The target was a MarR family winged helix-turn-helix transcriptional regulator from Propionibacterium acidifaciens. Its site was a largely helical surface, rich in leucines and bordered by polar and charged side chains.

Target sequence: MSSSRVELLMTVARLGRPTMSELARTLSVTPRAITRLVDGLEADGHVVRERQADDGRITRVRLSDEALERIATMGDNHLDRITHLSDGISVDDLRTTLRVLHALNTAVHADLDLET

Starting 94-residue minibinder: NEDHERFNEKFLKTERMADEILDQGDTRKNRRNVILLIEVLLLMTLFRARFPHNPSAMRFILAKLDAAEEPEDYEPVRDALAFFLQYGDPNDND

The two are predicted to dock like this:
């Protein structure tokens, strides 16, 4: 599944039942691009279109029950993979990594302050 | 610049959380959580340095954490990602 399709699914999960317009705005894409993404996801059974009861011209999108379960499984698999990979990394190496990231952030911050 | 100072404050808070987790002991859970925080810190650094990045990847990671079995364990990471995404996309390529 492409990153654009995954991002759309996660955005629908976060917003609940967004309209097509809200999705386009949130993802900063055109209405045509959202329609194409939603068409593909609906065809694959990941989302469900629902017409708004008081205005049939408004279409809302929600995750299918299967998509909700799949997203939860993907999250667990990522965490399990990180846990297994961490078995070969010492606390000392993790602290060294934090110090390197601190130094990089400090250098970037100093450069940005000089430009302002 | 207030935006750069707020970003730096968030970076330092996230780093401090990682150090505190390591101080609690060498467990698989603690190493996992610190690696996730390192992921966040790396993304924050690349964003500030204006390296190419994909906001979709950050949103994907956030959604994975929201779907985790114990999502409260990741609240500091979730808060950092949400702040980073809410801060905007100063380098939106379109």
């Amino acid at each position: 599944m492409s990153s654009s399709r995954v991002e759309l699914l996660m955005t629908v999960a976060r917003l609940g039942r967004p309209t097509m317009s809200e999705l386009a705005r949130t993802l900063s894409v055109t209405p045509r691009a959202i329609t194409r993404l939603v068409d593909g996801l609906e065809a694959d059974g990941h989302v469900v279109r629902e017409r708004q009861a008081d205005d049939g011209r408004i279409t809302r999108v929600r995750l299918s029950d299967e998509a909700l379960e799949r997203i939860a499984t993907m999250g667990d698999n990522h965490l399990d993979r990180i846990t297994h990979l961490s078995d070969g990394i010492s606390v000392d190496d993790l602290r060294t990594t934090l110090r390197v990231l601190h130094a990089l952030n400090t250098a970037v911050h100093a450069d940005l302050d000089l430009e302002t | 610049n207030e935006d750069h100072e707020r970003f730096n404050e968030k970076f330092l808070k996230t780093e401090r959380m990682a150090d505190e987790i390591l101080d609690q002991g060498d467990t698989r859970k603690n190493r996992r959580n610190v690696i996730l925080l390192i992921e966040v810190l790396l993304l924050m650094t690349l964003f500030r340095a204006r390296f190419p990045h994909n906001p979709s990847a950050m949103r994907f990671i956030l959604a994975k954490l929201d779907a985790a079995e114990e999502p409260e364990d990741y609240e500091p990471v979730r808060d950092a990602l949400a702040f980073f995404l809410q801060y905007g996309d100063p380098n939106d390529n379109d």

All structures and binding outcomes described here were predictions, unsupported by experimental affinity measurements. Each round introduced substitutions into the baseline, the best binder up to that point.

Round 1 combined L22M, L41I, R48D and R59V and was predicted to be neutral, leaving the baseline unchanged. In a shifted pose, M22 on helix 1 kept target V91 but lost L94 and R95, while I41 settled against target L101. D48 retained a hydrogen bond to target H109 but not N105, and V59 gave up the salt bridge to target E7.

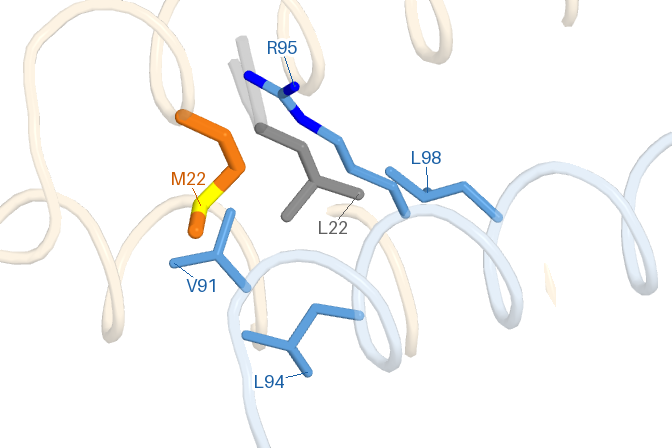
L22M is shown with the old side chain in gray, the new one in orange and target V91, L94, R95 and L98 in blue. Throughout, dashed lines are the polar contacts of just the one model drawn; the text goes by what most predictions agree on, which may be fewer bonds.

In round 2, H4W, E5L, L22V and R32L decreased predicted affinity and were discarded. The original residues had contacted target L112, H109, the patch around L94, and I82, respectively. The variant could not be placed reliably, so the cause remained unresolved.

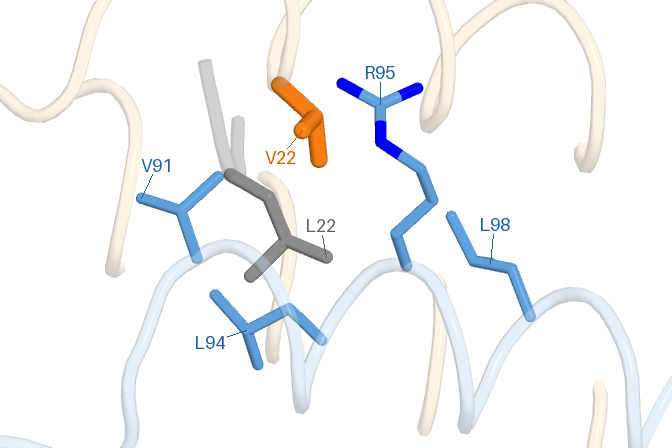
L22V is shown with target V91, L94, R95 and L98.

Round 3 introduced D19Y, T45I, K64Q and Q86E; the predicted effect was positive, and this became the baseline. On helix 2, T45 had touched only target L104, whereas I45 also reached L101 and N105. Y19 traded a salt bridge with target R95 for packing against L98, Q64 lost target G75, and position 86 remained unengaged. Better coverage of the leucines may have helped, although no substitution was tested alone.

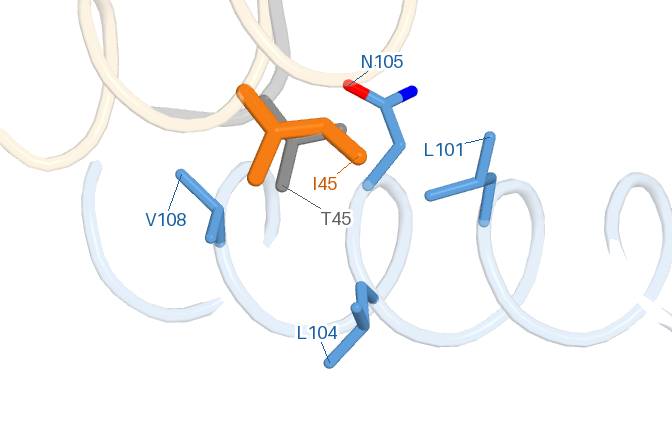
T45I is shown with target L101, L104, N105 and V108.

E15P, E39P, F60L and A68G, in round 4, were predicted to be strongly deleterious and were dropped. No reliable binding arrangement emerged. Of the replaced residues, only E15 had held a steady contact in the baseline, hydrogen bonding to target H102. Proline lacks the backbone hydrogen that a helix needs, so disruption of helices 1 and 2 was a plausible cause.

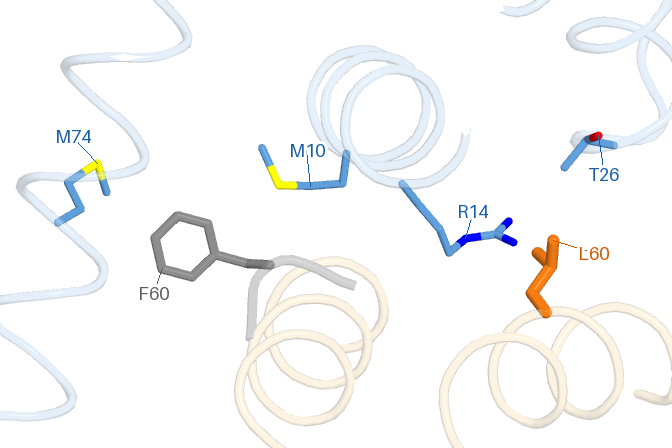
F60L is overlaid on the earlier pose, with target M10, R14, T26 and M74.

Round 5 tested E5D and F60K, with little change in predicted affinity and none to the baseline. The shorter D5 lost the hydrogen bond to target H109 and stayed near the like-charged D113. Position 60, on helix 3, had no lasting contact in either form.

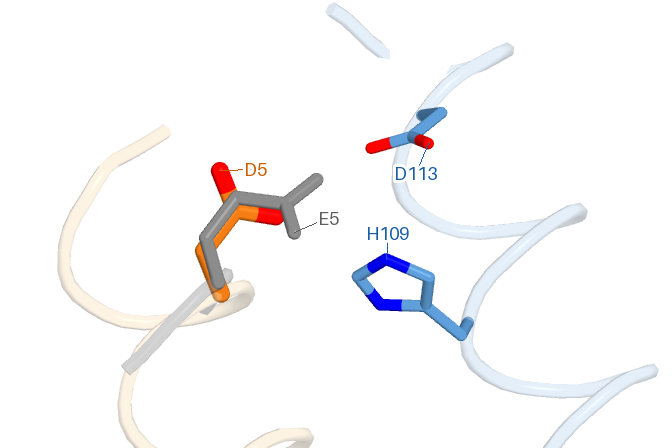
E5D is shown with target H109 and D113.

In round 6, I45N, R48K, R59Q and D89E were predicted to be neutral and were not retained. N45 lost the isoleucine's packing, and K48 only grazed target H109 and L112. Previously unengaged, position 59 now met target M10 and hydrogen bonded to T11, perhaps offsetting those losses. E89 stayed free.

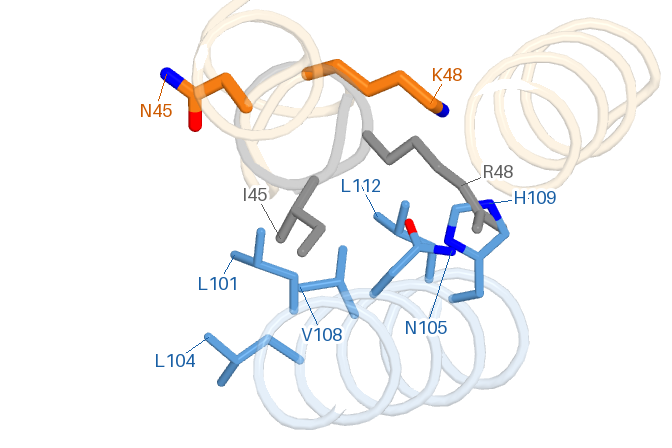
R48K and I45N are shown with target L101, L104, N105, V108, H109 and L112.

Round 7 paired R48K with N91D; the predicted effect was negligible, and the baseline stood. Lysine kept the hydrogen bond to target N105 and lay against V108 and L112, but lost H109, suggesting that this arginine contact was dispensable. Binder loop position 91 remained outside the interface.

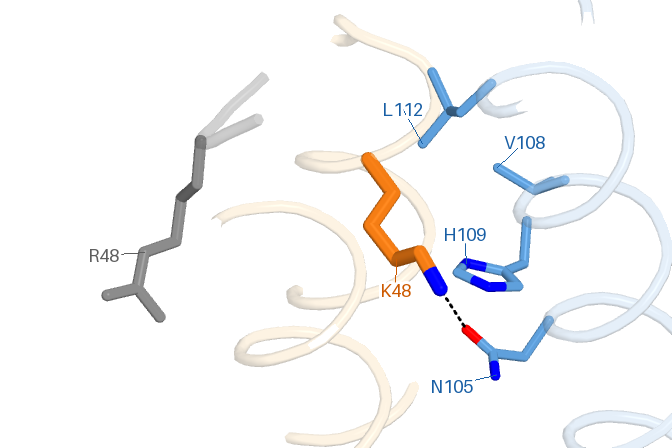
R48K is shown with target N105, V108, H109 and L112, the old binder overlaid on the new pose.

R31M and F60I followed in round 8, had a negative predicted effect and were rejected. On helix 2, R31 had formed a salt bridge with target D87 and a hydrogen bond to the S86 backbone. Methionine could supply neither, although it contacted target S90, V91 and L94. Since position 60 remained unengaged, the lost polar interactions were the likelier explanation.

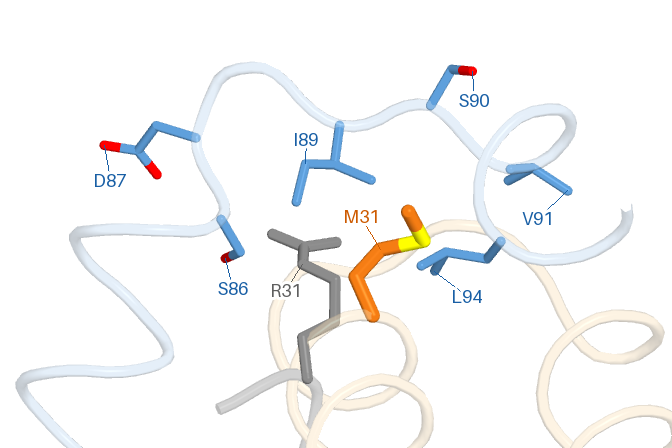
R31M is shown with target S86, D87, I89, S90, V91 and L94.

Round 9 brought E5K, R28K, F60R and Q64M, which left predicted affinity about level and were not adopted. K5 removed both the hydrogen bond to target H109 and the like-charge proximity to D113, changes that may have cancelled. K28 exchanged a salt bridge with target D87 for contact with T83. Neither helix 3 substitution engaged the target.

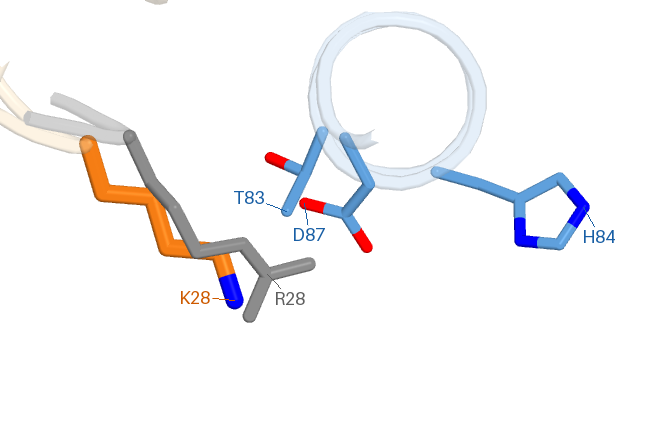
R28K is shown with target T83, H84 and D87.

In round 10, R32M alone was predicted to be deleterious and was set aside. This helix 2 arginine had rested against target I82, and methionine kept that contact while adding L79. The contacts therefore did not explain the result, though losing a positive charge near acidic target residues might have mattered.

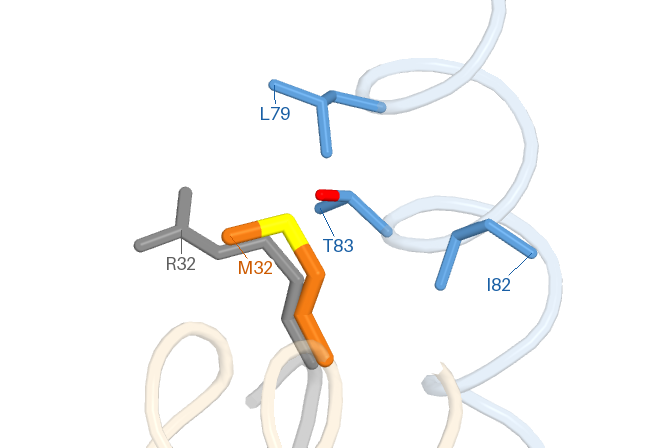
R32M is shown with target L79, I82 and T83.

D89K, in round 11, was predicted to be neutral, so the baseline was kept. Neither side chain at this loop position engaged the target steadily, consistent with tolerance of a charge reversal.

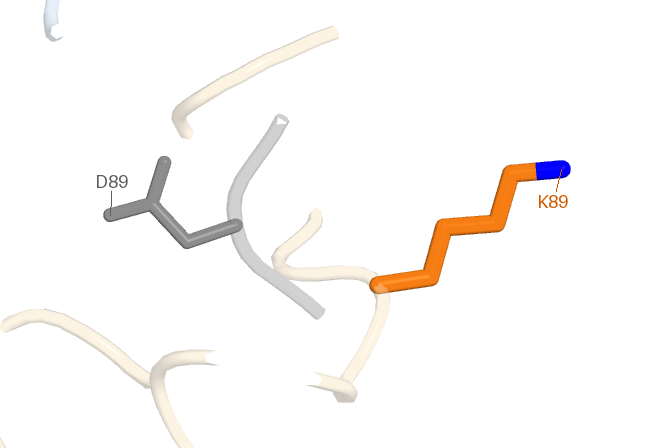
D89K is shown with the old binder overlaid on the new pose and no target residue near enough to draw.

Round 12 tested D89E, with no appreciable predicted effect, and it was not carried forward. The longer acid still found no partner. Elsewhere, binder L36 met target L79 and binder E39 hydrogen bonded to target H78, without evident benefit.

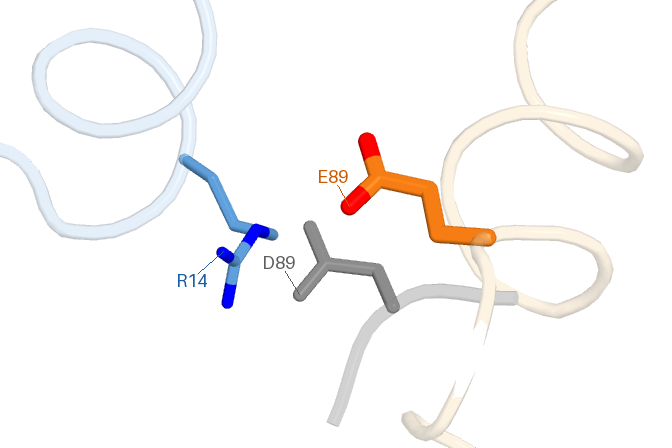
D89E is shown with target R14, the old binder overlaid on the new pose.

With A49V in round 13, predicted affinity held steady and the baseline remained. Both alanine and valine on helix 2 touched target V108, so the added bulk reached nothing new.

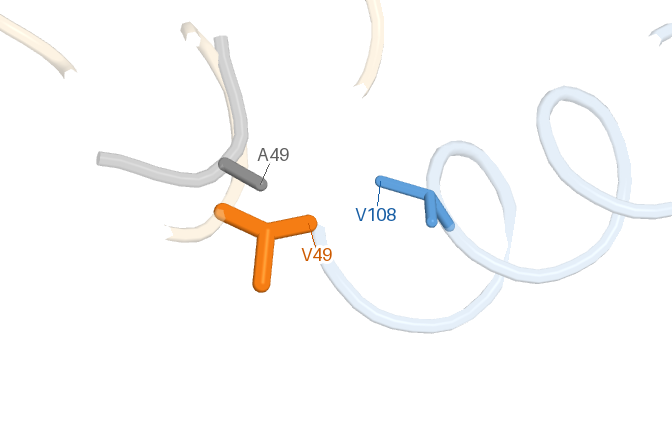
A49V is shown with target V108.

Round 14 combined P76K and D79M; predicted affinity increased, and both entered the baseline. Neither helix 4 position had engaged the target, but M79 now lay against target G75, while K76 stayed free. The pose shifted, bringing binder E39, N54 and F60 to target H78, S3 and E7, respectively, while some packing by helices 1 and 2 was lost. Either the new nonpolar contact or removal of a helical proline could have contributed.

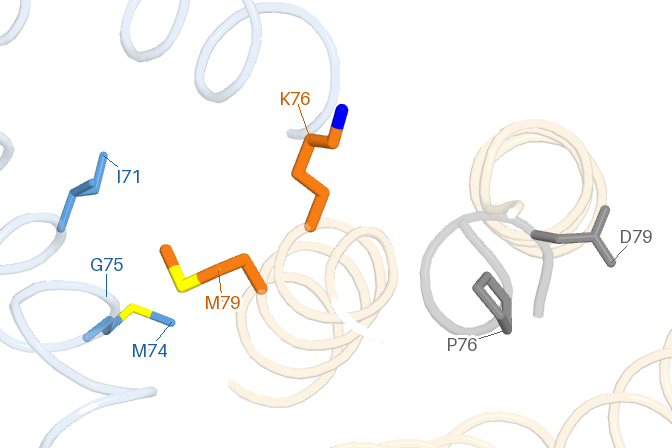
D79M and P76K are shown with target I71, M74 and G75, the old binder overlaid on the new pose.

In round 15, P52A alone was predicted to be beneficial and was retained. Alanine preserved the loop's contact with target L112, and the gains appeared elsewhere. Binder E86 formed a salt bridge with target R70, binder Y87 met target L9, and binder R31 hydrogen bonded to the target I89 backbone. A less constrained loop may have let the helices settle more favorably.

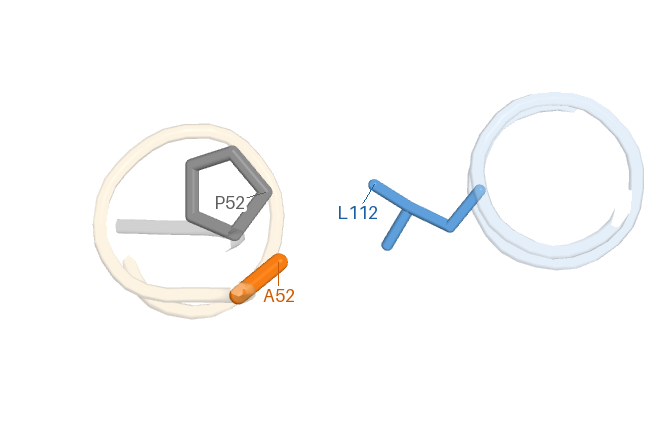
P52A is shown with target L112.

Round 16 introduced A82L and D94T, whose positive predicted effect established a new baseline. On helix 4, A82 had scarcely reached target M74, whereas the larger leucine packed against it, a suitable nonpolar pairing. At the binder's C terminus, D94's side-chain hydrogen bonds to target S2 and S4 gave way to bonds from the T94 backbone to S4. The two contributions could not be separated.

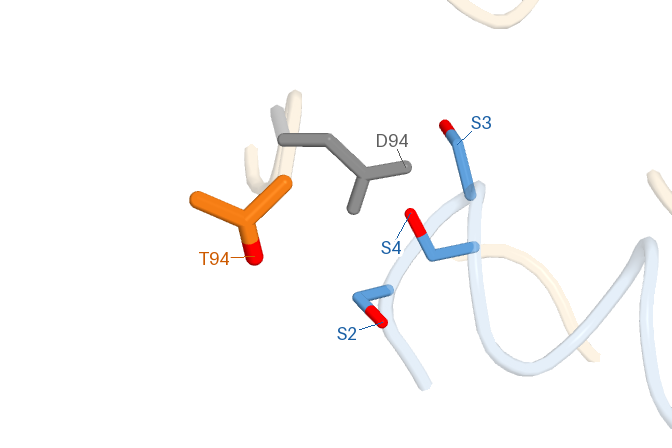
D94T is shown with target S2, S3 and S4.

In round 17, Y19E and E86R decreased predicted affinity and were not kept. E19 retained target L98 but lost the tyrosine's packing against R95. R86 replaced the salt bridge to target R70 with an encounter between positive charges and lost contact with M74. Repulsion and reduced packing were both plausible causes.

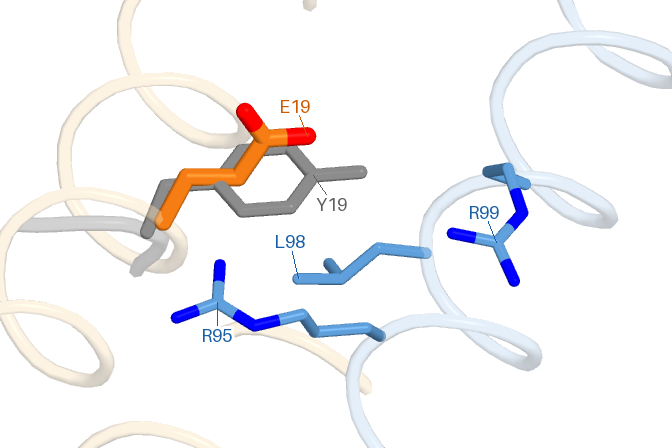
Y19E is shown with target R95, L98 and R99.

The best design was the round 16 baseline, predicted to bind far better than the start. It carried D19Y, T45I, P52A, K64Q, P76K, D79M, A82L, Q86E and D94T.

Final sequence: NEDHERFNEKFLKTERMAYEILDQGDTRKNRRNVILLIEVLLLMILFRARFAHNPSAMRFILAQLDAAEEPEDYEKVRMALLFFLEYGDPNDNT

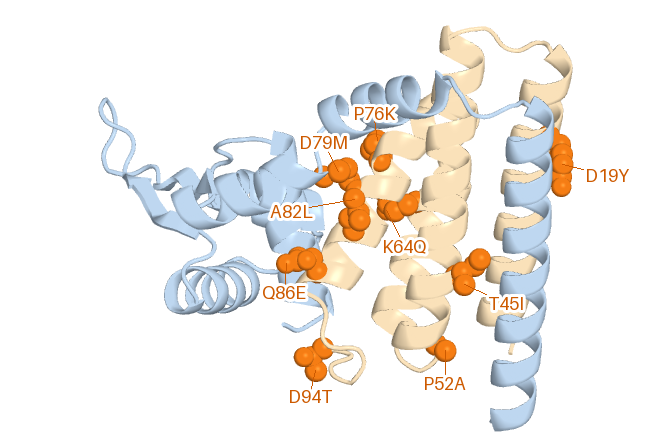
The final complex is shown with the target in pale blue, the binder in pale orange and side chains differing from the start as orange spheres.

Overall, the predictions favored broad nonpolar coverage with complementary charges at its edges. In the confidently modelled final interface, binder F11, Y19, L22, I35, L36, I38, L42 and I45 covered the target's hydrophobic surface from L79 to L104. Bulky nonpolar M79, L82 and F83 on helix 4 gathered around target M74, while binder Y87 and the tail backbone engaged the target's N terminus. Many of these positions were never varied, and others changed only in combination, so their individual importance remained uncertain.

Around this core, the predictions favored arginine at binder positions 31 and 32, which finally bonded to the target backbone around S86 and to D80, respectively. They also favored an acid at 86 opposite target R70, and alanine over proline at 52. The changes tried at binder positions 48, 49 and 89 offered little. The choices to avoid were nonpolar replacements for R31 or R32, a positive charge facing target R70, and prolines within the binding helices, although among these only R32M was tested in isolation.